# Designing a minibinder for a DUF2097 domain-containing protein

Target, a DUF2097 domain-containing protein from Methanobacteriaceae: MEKILKMDCDEAISYVKDNVNDYDYLELSYNRVFTPGEVISVETDHLKGKDVCNVMIQVKGDTVRNTILIDLEEVKDDLIEMRHVPKDKEEGILIEIERCEI

Starting minibinder: SLFKRQRRDLFMAIGSDDPETIRKAVDAYRQLSPADFQKILEKLYYFFPAEQVDAKMAEIKSLAQ

This is the structural model for those sequences.
């Protein structure tokens, strides 16, 4: 049975930084965009006074494997849900996100 | 970090014809040590078909000369 966590947008970004690793499965839902795929990397930085959390995902597709780069800090007000399946696990974690700003 | 940016630039190039994306990948290739490039290349083969990786890396290497 899949676990459900509830958190705000800042906690969700922290979850990704702390728990999401290369090769994990991650689904991101934000601003009517659904991005399901295998995690290539999670890269954090602090540039010119801004926090950055870049998640690079190979998106699941029919014939063409596309790489998407998403800065979670840029879209954090639009995050509504994530689903995370660690590489060696069968059960996922559903993360319901309280939007920080409207 | 510089390595993570170089890795990102090479990954983004695989499915792109955008000149700026290719230029960044060429710059990354020029700056990487052979060992670091090999690490990135192994990860590219994991995520993409070998022929796609080979074709784009041949283009990047040619432009880097």
């Amino acid at each position: 049975m899949e676990k459900i966590l509830k958190m705000d947008c800042d906690e969700a970004i922290s979850y990704v930084k702390d728990n999401v690793n290369d090769y994990d499965y991650l689904e991101l839902s934000y601003n009517r965009v659904f991005t399901p795929g295998e995690v290539i990397s999670v890269e954090t930085d602090h540039l010119k006074g801004k926090d950055v959390c870049n998640v690079m995902i190979q998106v699941k597709g029919d014939t063409v494997r596309n790489t998407i780069l998403i800065d979670l800090e840029e879209v954090k007000d639009d995050l509504i849900e994530m689903r995370h399946v660690p590489k060696d696990k069968e059960e996922g974690i559903l993360i319901e996100i309280e939007r920080c700003e409207i | 970090s510089l390595f993570k940016r170089q890795r990102r630039d090479l990954f983004m190039a695989i499915g792109s014809d955008d000149p700026e994306t290719i230029r960044k990948a060429v710059d990354a290739y020029r700056q990487l040590s052979p060992a670091d490039f090999q690490k990135i290349l192994e990860k590219l083969y994991y995520f993409f078909p070998a022929e796609q990786v080979d074709a784009k890396m041949a283009e990047i290497k040619s432009l880097a000369q």

All structures and binding outcomes here are computed from models of the complex, not measured.

## Variant 1

What follows from changing the binder's glutamine 6 to tyrosine and lysine 56 to arginine?

Prediction: The pair is predicted to boost binding, and this variant becomes the parent. Neither position holds a steady target contact, before or after. Elsewhere, binder Arg8 gains contact with target Met56, Met12 with target Leu69, and Phe11's backbone hydrogen-bonds to target Thr67. Any benefit seems indirect.

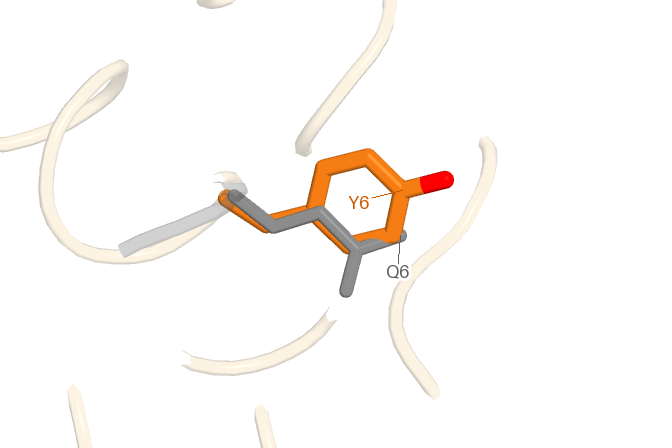
Glutamine 6 to tyrosine, with the old side chain gray and the new one orange; target residues, blue in close-ups, are too distant to appear. Throughout, dashed lines are the polar contacts of just the one model drawn; a bond that most other predictions lack is treated as absent in the text.

## Variant 2

How does the parent respond to arginine 5 to alanine with phenylalanine 48 to serine?

Prediction: It is predicted to bind more weakly. Position 5 has no steady contact either way. In the loop, Phe48 lies against target Gln58, Arg65 and Asn66, whereas the small serine only grazes Gln58. Binder Phe11 and Gln52 also lose hydrogen bonds, so the site may loosen without the ring.

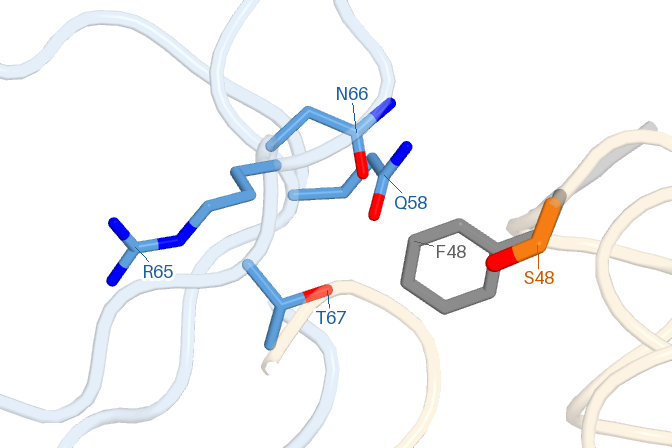
Phenylalanine 48 to serine, beside target Gln58, Arg65, Asn66 and Thr67.

## Variant 3

What about arginine 7 to glutamine, phenylalanine 11 to tryptophan, phenylalanine 48 to serine and glutamine 52 to tyrosine together?

Prediction: This variant is predicted to bind more tightly and becomes the parent. In helix 1, position 7 trades a salt bridge with target Glu43 for a hydrogen bond to target Ser41. Trp11 still covers target Ile40 and Met56, and packing on Thr67 replaces a backbone hydrogen bond.

Ser48 again gives up Phe48's contacts, while Tyr52 rests on target Val64 where glutamine bonded to Arg65's backbone. New aromatic packing may offset the lost ring, but no replacement can be credited alone.

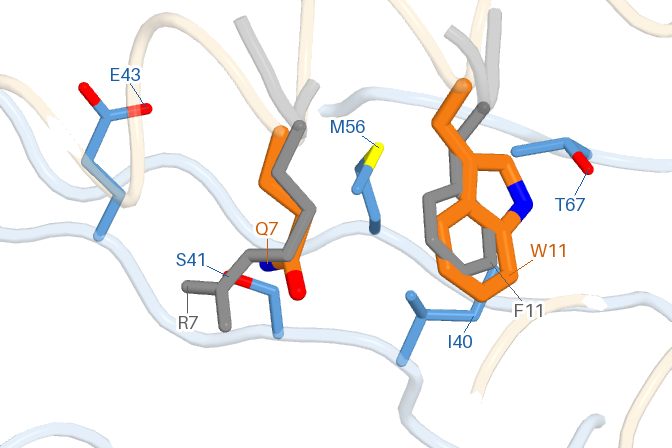
Phenylalanine 11 to tryptophan and arginine 7 to glutamine, with target Ile40, Ser41, Glu43, Met56 and Thr67.

## Variant 4

What does arginine 5 to alanine do by itself?

Prediction: Binding is predicted to stay about the same, and the parent is kept. Both residues merely brush target Glu43, so there is little direct contact to lose.

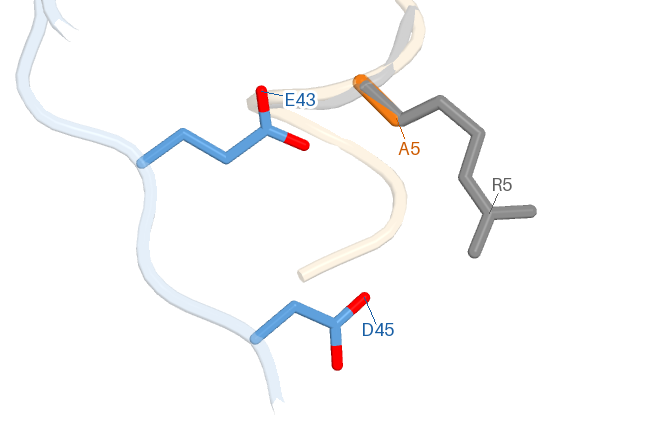
Arginine 5 to alanine, near target Glu43 and Asp45.

## Variant 5

How do glycine 15 to glutamine and tyrosine 46 to phenylalanine fare?

Prediction: They are predicted to diminish binding. Gly15's backbone hydrogen bond to target Arg65 gives way to Gln15 packing on target Thr67 and bonding to its backbone. In helix 3, Phe46 keeps target Tyr23 but, lacking a hydroxyl, loses the hydrogen bond and packing with target Glu38. Binder Gln7, Met12 and Lys43 also shed contacts. Either the missing hydroxyl or the added bulk could be responsible.

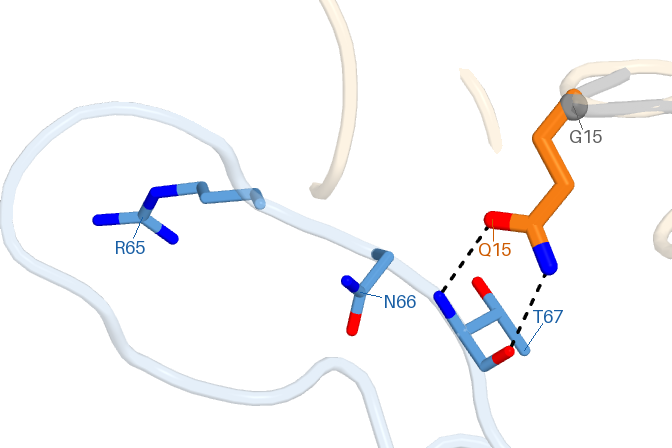
Glycine 15 to glutamine, beside target Arg65, Asn66 and Thr67.

## Variant 6

What happens when arginine 8 changes to tryptophan?

Prediction: The variant is predicted to bind far more weakly. The parent's Arg8 forms a salt bridge with target Glu43 and lies along Leu69. Tryptophan contacts target Met56, Ile68 and Leu69 but cannot pair with the acid, and binder Met12 and Lys43 lose packing. The charge pair appears more valuable than extra hydrophobic surface.

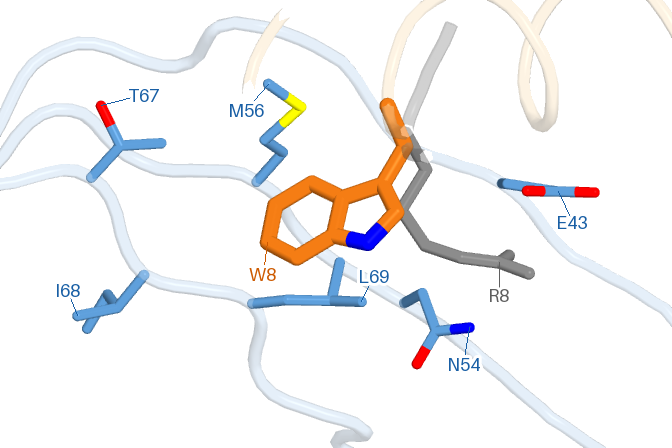
Arginine 8 to tryptophan, among target Glu43, Asn54, Met56, Thr67, Ile68 and Leu69.

## Variant 7

What is the effect of leucine 44 to methionine in helix 3?

Prediction: The replacement is predicted to boost binding and is carried forward in the new parent. Neither side chain steadily touches the target, so the contacts do not explain the gain.

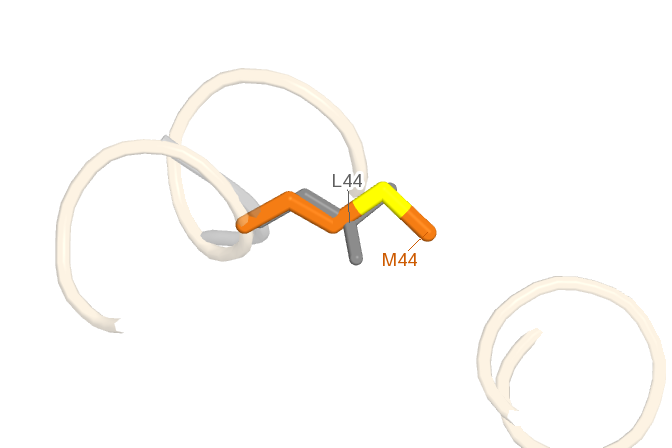
Leucine 44 to methionine, with no target residue close enough to draw.

## Variant 8

Where do arginine 5 to lysine and arginine 8 to serine lead?

Prediction: Weaker binding is predicted. Lys5 keeps the charge and the glancing contact with target Glu43. Ser8, short and neutral, loses the Glu43 salt bridge and hardly reaches target Ser41, Met56 or Leu69. Binder Gln7 also loses its hydrogen bond. Position 8 is the likelier cause, given variant 6.

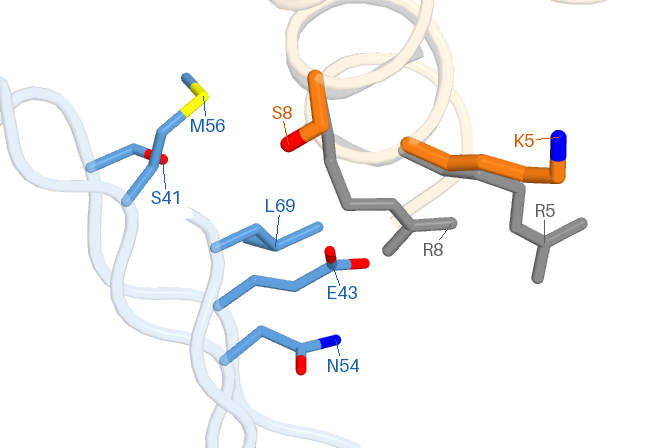
Arginine 8 to serine and arginine 5 to lysine, with target Ser41, Glu43, Asn54, Met56 and Leu69.

## Variant 9

What comes of glutamate 59 to tyrosine in helix 4?

Prediction: Predicted binding is essentially unchanged, and the parent stays. Neither the acid nor the ring makes a lasting target contact.

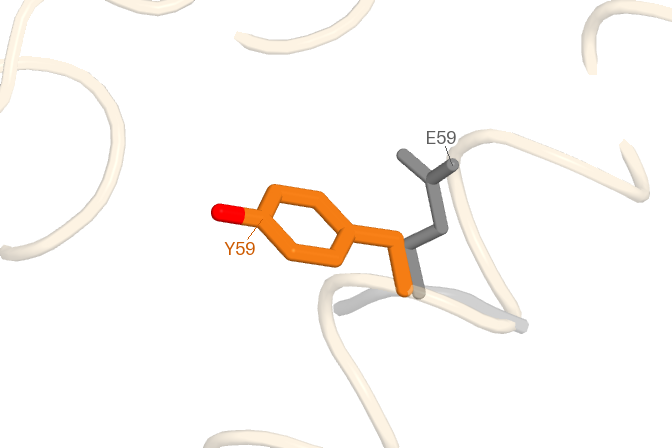
Glutamate 59 to tyrosine, with no target residue within drawing range.

## Variant 10

How does arginine 5 to alanine fare now that the parent carries Met44?

Prediction: It is predicted to diminish binding sharply, and no reliable bound arrangement emerges. Arg5 only skims target Glu43, so its contacts do not account for this. The same replacement was neutral in variant 4, which suggests dependence on the surrounding sequence or a fragile prediction.

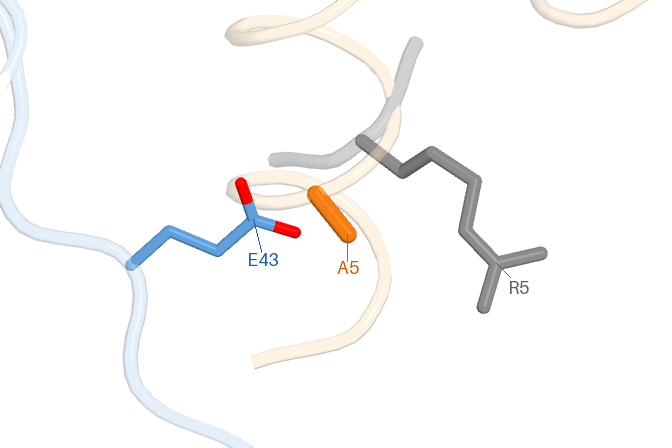
Arginine 5 to alanine, laid onto the parent's pose near target Glu43.

## Variant 11

What results from arginine 5 to lysine, lysine 43 to methionine, tyrosine 46 to phenylalanine and phenylalanine 47 to tyrosine?

Prediction: This combination is predicted to bind far more weakly, and its placement on the target is uncertain. In the parent, Lys43 forms a salt bridge with target Asp22 and a hydrogen bond to target Ile40's backbone, neither of which methionine's side chain can supply. Phe46 lacks the hydroxyl for target Glu38, while Tyr47 adds one to a closely packed ring. These helix 3 changes are plausible causes, but cannot be separated from each other or from Lys5.

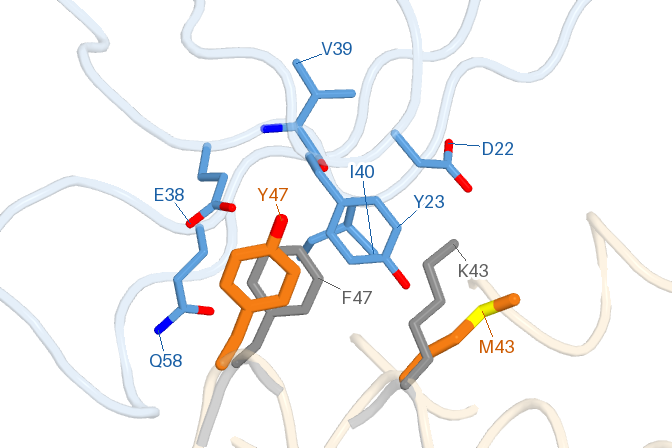
Phenylalanine 47 to tyrosine and lysine 43 to methionine, laid onto the parent's pose by target Asp22, Tyr23, Glu38, Val39, Ile40 and Gln58.

## Variant 12

What do proline 49 to glycine and tyrosine 52 to leucine do?

Prediction: The variant is predicted to bind about as well as the parent, which is retained. Gly49 loses proline's contact with target Val64, while Leu52 preserves tyrosine's. A nonpolar side chain at 52 may be enough to cover this valine.

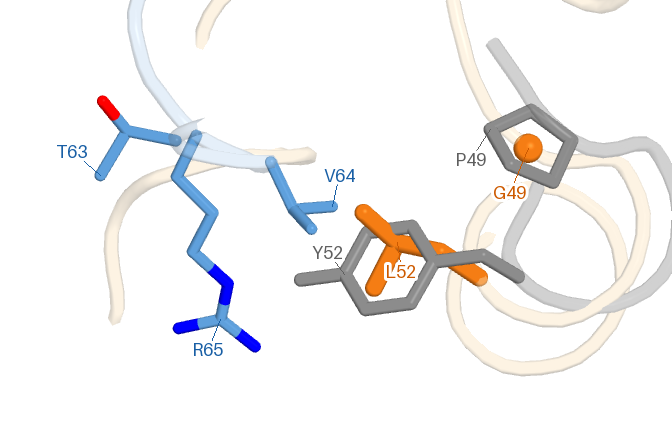
Tyrosine 52 to leucine and proline 49 to glycine, beside target Thr63, Val64 and Arg65.

## Variant 13

How does the binder respond to serine 1 to isoleucine, lysine 4 to threonine, arginine 5 to methionine and arginine 8 to leucine?

Prediction: A large drop in binding is predicted, and the binder shifts position. Ile1 reaches target Leu47, Ile1 and Thr4 hydrogen-bond to target Glu43, and Thr4, Met5 and Leu8 gather on target Leu69. Gone are Lys4's bond to the target Val42 backbone, Arg8's salt bridge, Tyr46's bond to target Glu38 and Met12's packing on target Met56 and Leu69. Stripping positive charge near Glu43 probably costs more than the new contacts return.

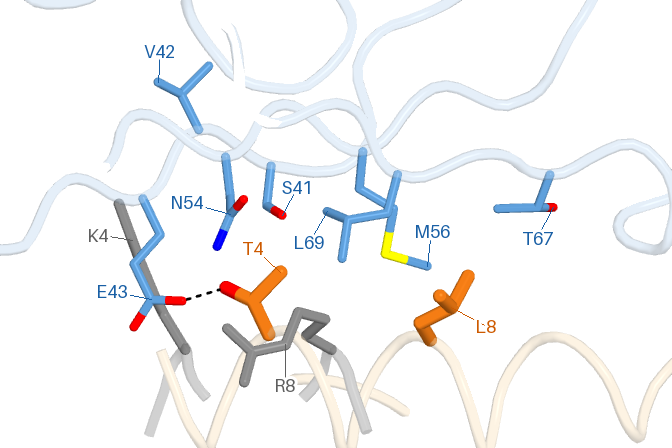
Arginine 8 to leucine and lysine 4 to threonine, with target Ser41, Val42, Glu43, Asn54, Met56, Thr67 and Leu69.

## Variant 14

What about serine 1 to glycine, arginine 5 to glutamine, phenylalanine 47 to methionine and tyrosine 52 to phenylalanine?

Prediction: Together they are predicted to diminish binding greatly, leaving no dependable model of the complex. The parent's Phe47 sits against target Tyr23, Glu38, Val39, Ile40 and Gln58, a patch that flexible methionine may fill poorly. Ser1 and Arg5 only brush target Glu43, and Tyr52 covers target Val64. Still, variant 10 makes losing Arg5 another suspect.

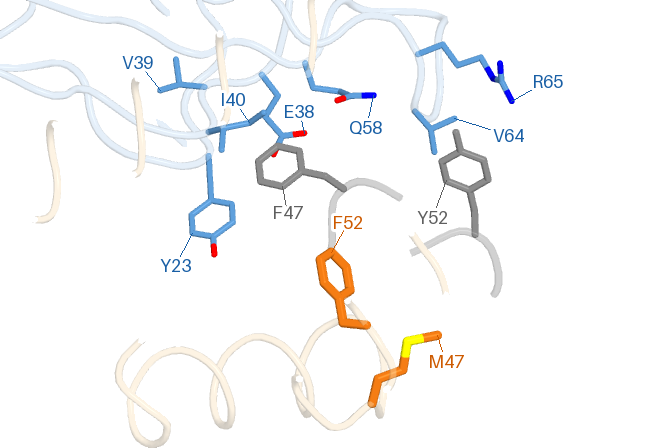
Phenylalanine 47 to methionine and tyrosine 52 to phenylalanine, laid onto the parent's pose by target Tyr23, Glu38, Val39, Ile40, Gln58, Val64 and Arg65.

## Variant 15

What does phenylalanine 47 to lysine do alone?

Prediction: Lysine is predicted to diminish binding severely, with no trustworthy placement to inspect. Although target Glu38 offers an opposite charge, the patch around target Tyr23, Val39 and Ile40 appears to prefer a flat, nonpolar ring.

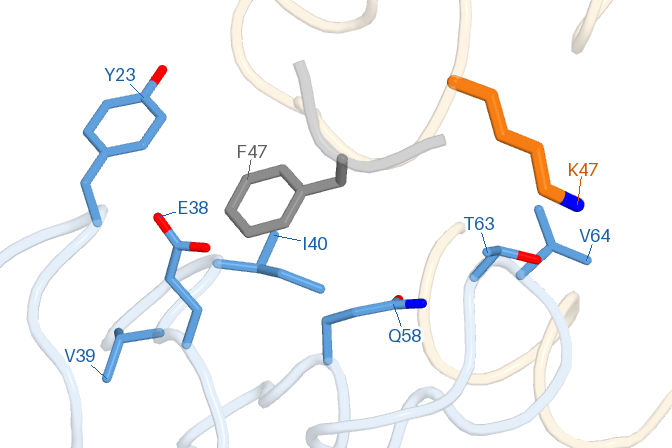
Phenylalanine 47 to lysine, laid onto the parent's pose by target Tyr23, Glu38, Val39, Ile40, Gln58, Thr63 and Val64.

## Variant 16

What is the effect of tyrosine 52 to phenylalanine alone?

Prediction: Binding is predicted to hold steady, so the parent remains. Both rings rest on target Val64, suggesting that the hydroxyl is dispensable. Binder Arg5 gains a salt bridge with target Asp45, without evident benefit.

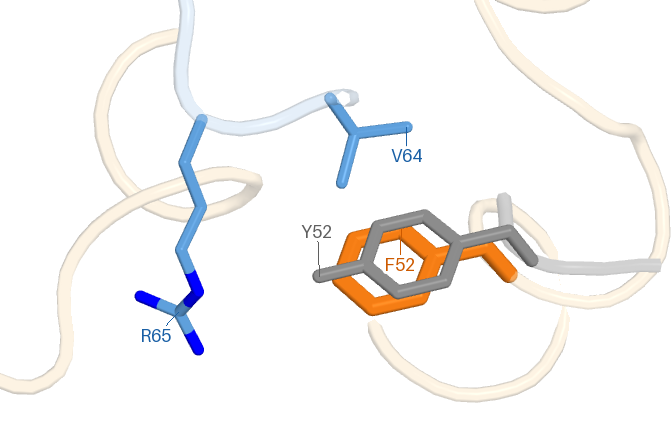
Tyrosine 52 to phenylalanine, beside target Val64 and Arg65.

## What does this target want from a binder?

The best design is variant 7, which also carries the replacements of variants 1 and 3. Its modelled interface is confident, and it is predicted to bind far more tightly than the starting minibinder.

Final sequence: SLFKRYQRDLWMAIGSDDPETIRKAVDAYRQLSPADFQKILEKMYYFSPAEYVDARMAEIKSLAQ

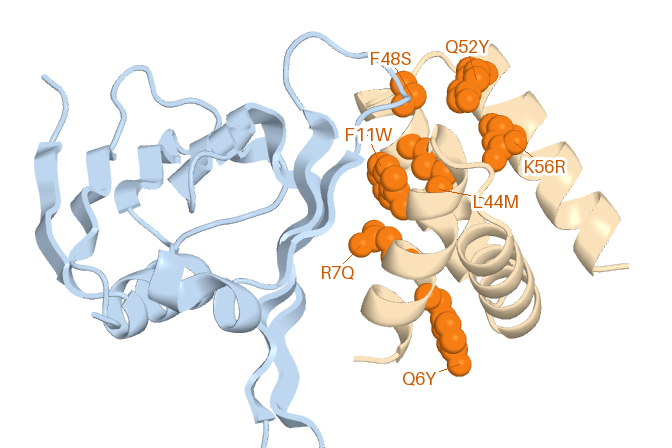
The final complex, with the target pale blue, the binder pale orange and side chains that differ from the start as orange spheres.

The predictions favor hydrophobic packing on the target's strands, flanked by charged and polar partners. In helix 1, Trp11 and Met12 together cover target Ile40, Met56, Thr67 and Leu69. Long, positive Arg8 pairs with target Glu43, while Lys4 and Gln7 hydrogen-bond to the target's Val42 backbone and Ser41, respectively.

In helix 3, they favor Phe47's ring against target Tyr23 and Ile40, Tyr46's hydroxyl for target Glu38 and Lys43's charge for target Asp22, though the last two are changed only alongside other replacements. Near target Val64, position 52 accepts tyrosine, phenylalanine or, with Gly49, leucine.

The predictions discourage trading Arg8's charge for hydrophobic bulk or putting lysine at 47. They also favor keeping Met44 and, with it, Arg5, although direct contacts explain neither preference.